Side-chain changes in a minibinder against a betaproteobacterial copper-binding protein

Target, a copper-binding protein from Betaproteobacteria (possibly a single domain of it): MKMHNILFLFLSTTLALSPASYAQEKVEEMSKGEIRKIDKATKKITIKHGEIKNLDMPGMTMVFQVKDPAMLDSVKPGDKVKFSAERSGGAIVVTDIQPDKQ

Starting minibinder, 82 residues: DELHRHASVSRLARLVAEFPDDDVVMDPLIMRAVLMALRALRHEGVDAARREVERLVRSLGSPRERRLYRRLGEFVIRRAAQ

Folding the sequences together gives this model.
Amino acid sequence: MKMHNILFLFLSTTLALSPASYAQEKVEEMSKGEIRKIDKATKKITIKHGEIKNLDMPGMTMVFQVKDPAMLDSVKPGDKVKFSAERSGGAIVVTDIQPDKQ
Amino acid sequence: DELHRHASVSRLARLVAEFPDDDVVMDPLIMRAVLMALRALRHEGVDAARREVERLVRSLGSPRERRLYRRLGEFVIRRAAQ
């Protein structure tokens, strides 16, 4: 009876991928952009960015809030950056930002 | 409800990405106003959507911003109504 072997293959495949896939998804590639404006008084940053995959957002110029105001001290207008962003309530918040070296 | 909110932002971003003017900056107030216009378009029609755009435009301080974001609002309404 070969019917049980097919069922066995389905179960093995699903179990093997779950932990690795979950961990990989949390450490996705950062988005790319260019800093257009920094407003330290309101803790906001304007970025002309490419696609932001985790938000299903195409490239545009947008004003972001920042999670940590210290991020604004490490960049200046014209800088090319990589950054992470997430939705928080009615806002989109930059959670990490670093120079895009190349 | 929350899923619809996420889909609406993504749809808005795709429409704005088609707008041929690099001077547009999407801050939270502009984004909210355009989303309200799109909801008004769906539920009440074009005239209601235009009223939402004009409400945004009246809140803008400079004539240049008013012209720019009026053009954006009309563009988004036109593309969404198609």

The site centred on target residues L55 to V63, a largely hydrophobic stretch running from a helix through a loop into a strand, with target R87 alongside. The binder's first helix lay against target L55, D56, P58, M60 and R87. In the following loop, binder M26 made backbone hydrogen bonds with target T61 and V63, and in the second helix, binder M31 met target M62.

All structures and binding outcomes here were computed, not measured. Each variant was compared with its parent, the best design at that point.

H4F, in the loop before the binder's first helix, gave a large predicted gain. The histidine had made no lasting contact, whereas the phenylalanine rested against target G90, and binder H6 picked up a contact with target L55. Glycine leaves its backbone accessible, which may have offered the hydrophobic ring a flat surface. This variant became the parent.

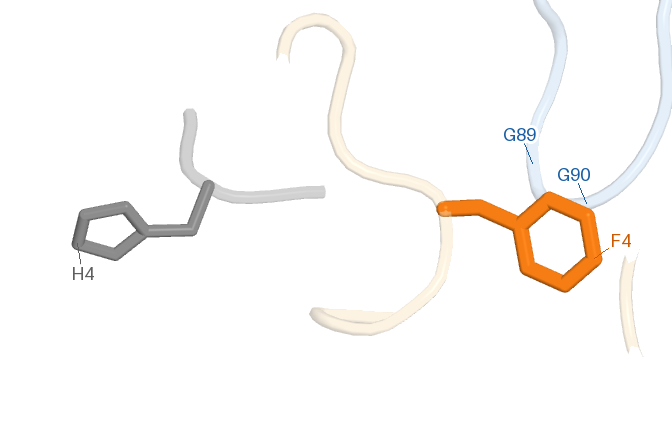
H4F near target G89 and G90, with the old binder laid onto the new pose, the old side chain in gray, the new one in orange and target residues in blue. Throughout, dashed lines are the polar contacts of just the one model drawn; only those that persist from model to model count as bonds in the text.

M31Q, in the second helix, sharply reduced predicted binding. Methionine had nestled against target M62, but glutamine only grazed it, and binder F4 lost its contact with target G90. A polar amide was probably a poor substitute in a pairing of two hydrophobic methionines. M31 stayed.

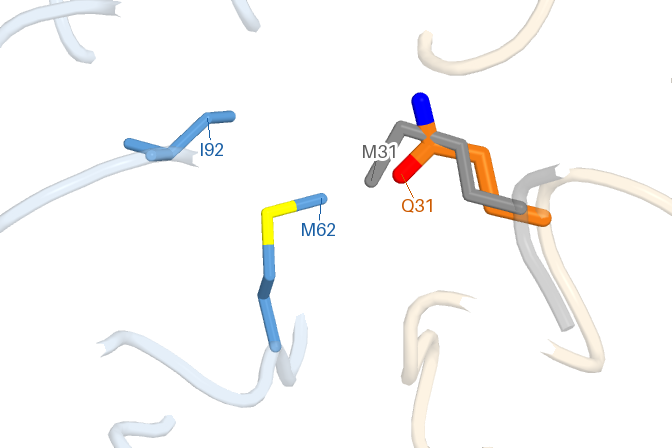
M31Q with target M62 and I92.

A17L, in the first helix, brought a large predicted loss. Both side chains contacted target P58, and the variant even added contacts from binder H6 and S10 to target L55 and D56. Those contacts do not explain the loss, though leucine may have been too bulky to sit comfortably against the proline ring.

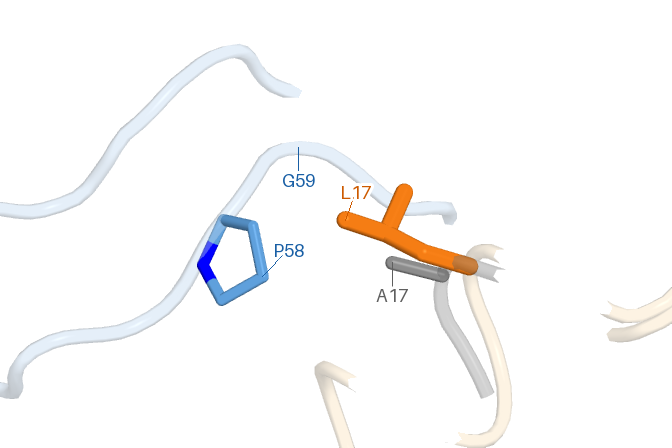
A17L with target P58 and G59.

With V24K, in the loop between the helices, the design was expected to be a much weaker binder. Neither residue did more than brush target T61, but binder V16 lost its contact with target M60. The long, charged lysine may therefore have acted indirectly, by disturbing how the loop and helix sat together.

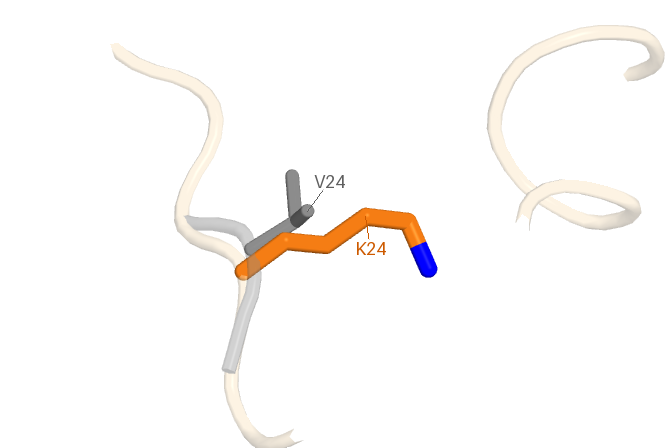
V24K, with no target residue close enough to be drawn.

D27N, in the same loop, produced a large predicted loss. Aspartate had lain against target V63, and with asparagine the binder could not be placed reliably on the target. The two residues are nearly the same size, which suggests that the carboxylate mattered, perhaps by stabilizing the start of the second helix.

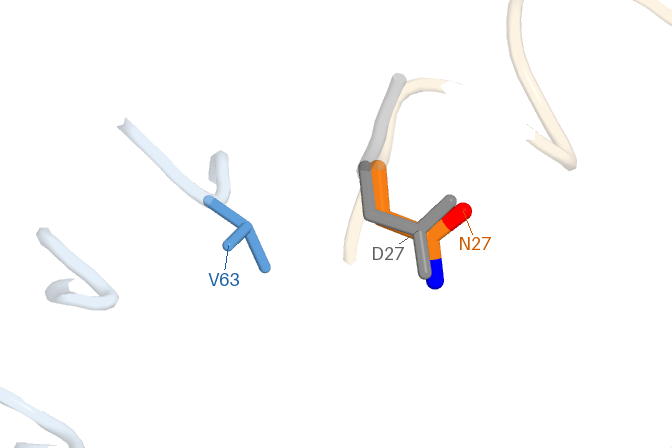
D27N beside target V63.

D22E left predicted binding essentially unchanged. The loop aspartate had only just reached target K48, while the longer glutamate formed a salt bridge with it. Salt bridges at the edge of an interface often add little because water competes for both charges, which may have applied here. The change was not carried forward.

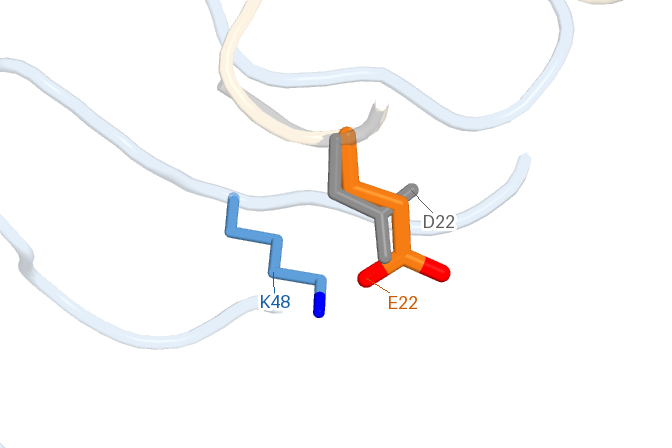
D22E beside target K48.

For D27M, predicted binding fell steeply. The parent's aspartate had contacted target V63, but the methionine variant had no dependable bound arrangement. A hydrophobic side chain might seem a natural partner for valine, yet both it and the near-identical amide fared badly, pointing again to a specific role for aspartate.

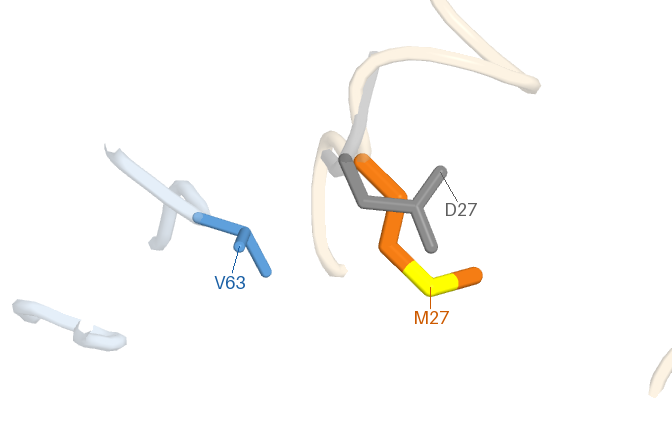
D27M beside target V63.

A13I, in the first helix, led to a large predicted loss. Alanine had touched both target M57 and P58, and isoleucine kept only M57. Binder H6 and S10 also lost their interactions with target L55, and binder R14 its packing against target P58. The branched side chain probably wedged the helix away from the target loop.

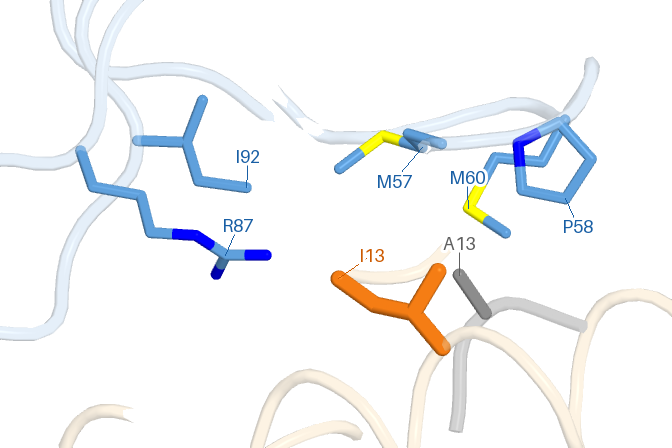
A13I among target M57, P58, M60, R87 and I92.

S10K greatly reduced predicted binding. Serine, on the first helix, had hydrogen-bonded to the backbone of target L55 while touching target D56. Lysine made a salt bridge with D56 in place of that hydrogen bond, and packing was lost between binder R14 and target P58 and between binder V16 and target M60. The new charge pair apparently could not make up for a less well seated helix.

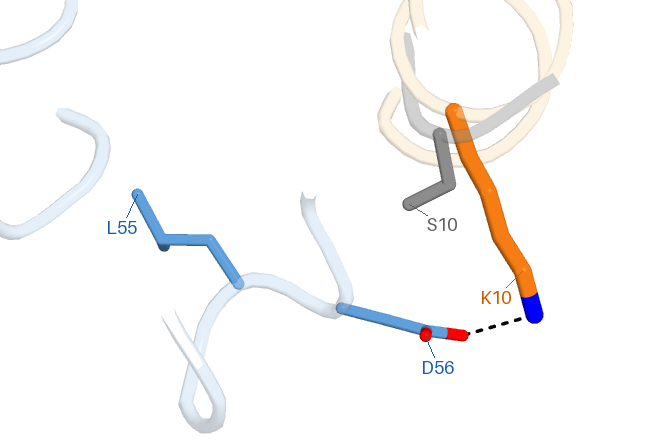
S10K with target L55 and D56.

The R14I variant was expected to bind far more weakly. Arginine had reached from the first helix to form a salt bridge with target D56 and lean on target P58, whereas isoleucine yielded no trustworthy model of the complex. Arginine offers both a hydrocarbon stem and a charged tip, and a short, branched residue probably could not cover both roles.

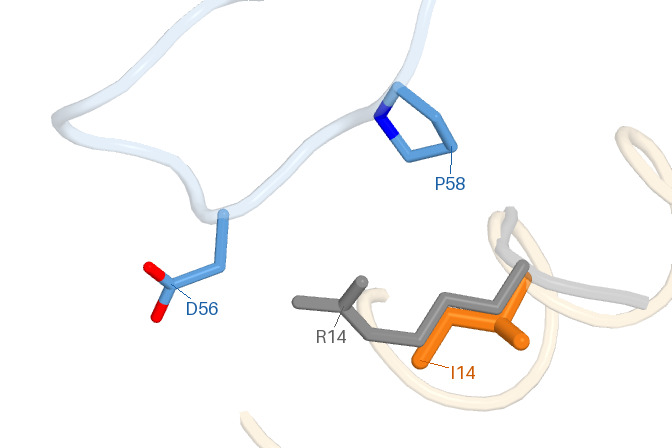
R14I with target D56 and P58.

P28Q, at the start of the second helix, caused a large predicted loss. Proline had made glancing contact with target V63 and G90, and with glutamine the binder's placement became uncertain. There were no reliable new contacts to interpret, but the longer side chain may have lacked room.

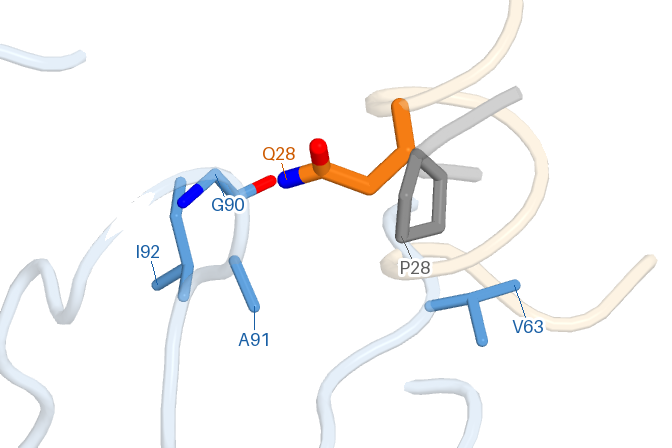
P28Q laid onto the parent's pose, with target V63, G90, A91 and I92.

H6Q made no appreciable difference to predicted binding. Glutamine sat against target L55 and R87 just as histidine had, and binder S10 added a hydrogen bond to the backbone of target D56. This first-helix position seemed to accept either medium-sized polar residue. The parent kept its histidine.

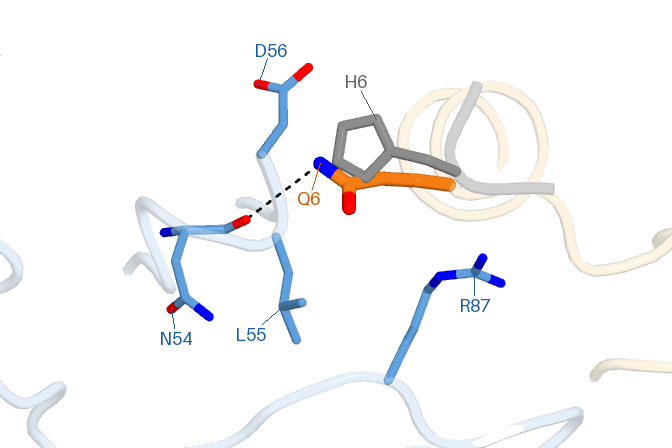
H6Q with target N54, L55, D56 and R87.

P28S greatly improved predicted binding. Proline had skimmed target V63 and G90, while serine skimmed only G90, and the hydrogen bond from binder S10 moved from the backbone of target L55 to that of D56. These small shifts hardly account for the gain. Since glutamine had done badly here, removing proline was not enough, and serine may have relaxed the backbone while remaining small enough to fit. P28S joined H4F in the parent.

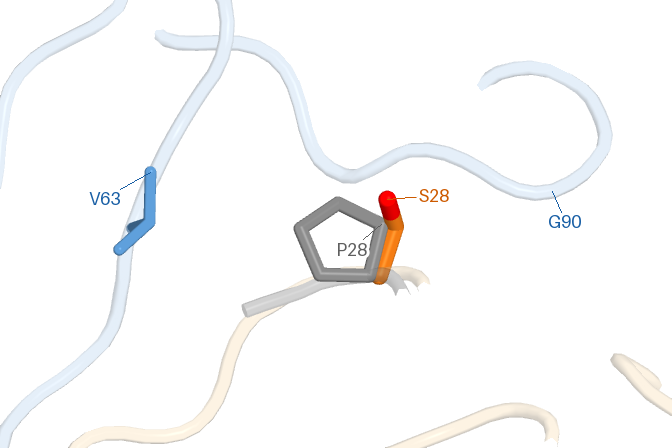
P28S with target V63 and G90.

M26E, in the loop between the helices, resulted in a large predicted loss. Methionine had pressed against target M60 while its backbone paired with target T61 and V63. The glutamate variant could not be positioned with any certainty. Placing a charge on that hydrophobic patch was probably costly, and may have undone the backbone pairing too.

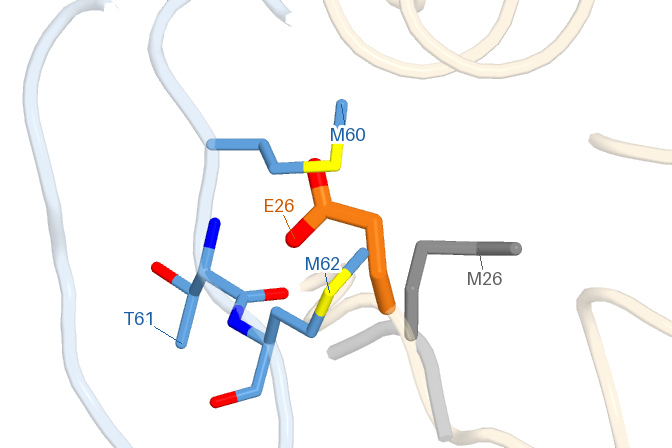
M26E laid onto the parent's pose, with target M60, T61 and M62.

With V24Y, predicted binding was strongly reduced. Where valine had scarcely reached target T61, tyrosine contacted target M60 and T61 and hydrogen-bonded to the T61 backbone. Binder S10 regained its bond to target L55, binder D22 formed a salt bridge with target K48, and binder V25 moved from target T61 to T46. The added contacts leave the loss unexplained. Taken with V24K, it suggests that compact valine supported a loop shape that larger residues disturbed.

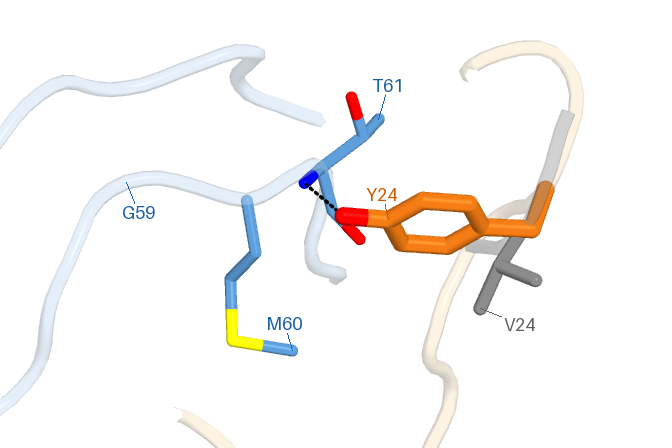
V24Y with target G59, M60 and T61.

R5S, just ahead of the first helix, gave a predicted gain. Both residues had only marginal contact with target R87, but neighbouring binder F4 now reached target A91, while binder A13 lost its contact with target P58. Removing a positive charge near the target arginine may have eased repulsion and let F4 settle. The change was carried forward with H4F and P28S.

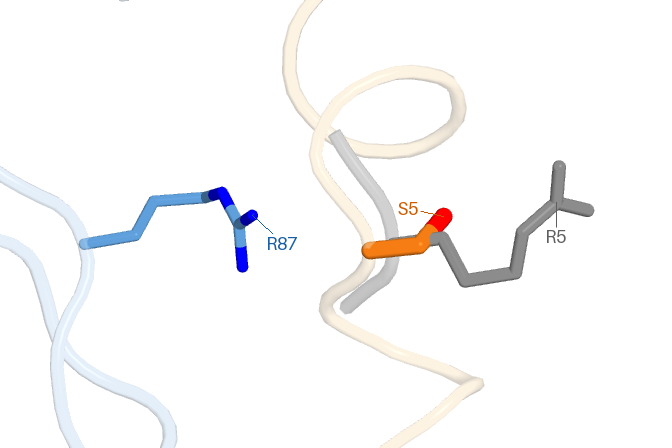
R5S beside target R87.

V16I, in the first helix, reduced predicted binding. Isoleucine kept valine's contact with target M60, but binder M26 lost its own contact with that residue. The two binder positions shared one methionine, so an extra carbon on one may have crowded out the other. V16 was retained.

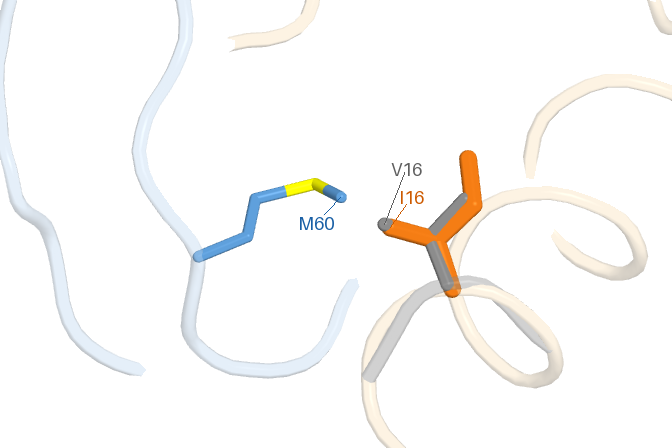
V16I beside target M60.

The best design overall carried H4F, R5S and P28S. Its interface was modelled with confidence, and it was expected to be a much stronger binder than the starting design.

Final sequence: DELFSHASVSRLARLVAEFPDDDVVMDSLIMRAVLMALRALRHEGVDAARREVERLVRSLGSPRERRLYRRLGEFVIRRAAQ

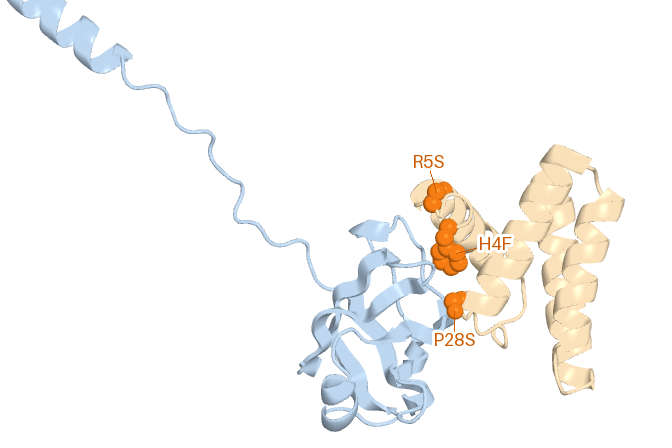
The whole final complex, with the target in pale blue, the binder in pale orange and the side chains that differ from the start as orange spheres.

Against this target, the predictions favored a closely fitted, mostly hydrophobic interface. Binder M26 met target M60 while pairing its backbone with target T61 and V63, binder V16 shared target M60, and binder M31 met target M62. An aromatic ring at binder position 4 extended the interface over target G90 and A91. Along the first helix, the preference was for small residues, with binder S10 bonding to the backbone of target D56 and binder A13 and A17 lying against target M57 and P58. Arginine was preferred to isoleucine at binder position 14, also against target P58, while position 6 accepted histidine or glutamine. Elsewhere on the binder, the favored residues were serine at 5 and 28, valine at 24 and aspartate at 27.

The predictions argued against added bulk at binder positions 10, 13, 16, 17, 24 and 28, polar replacements for the two interface methionines, and a positive charge at position 5 near target R87. Extra contacts alone were a poor guide, since none of the variants that added a salt bridge improved predicted binding.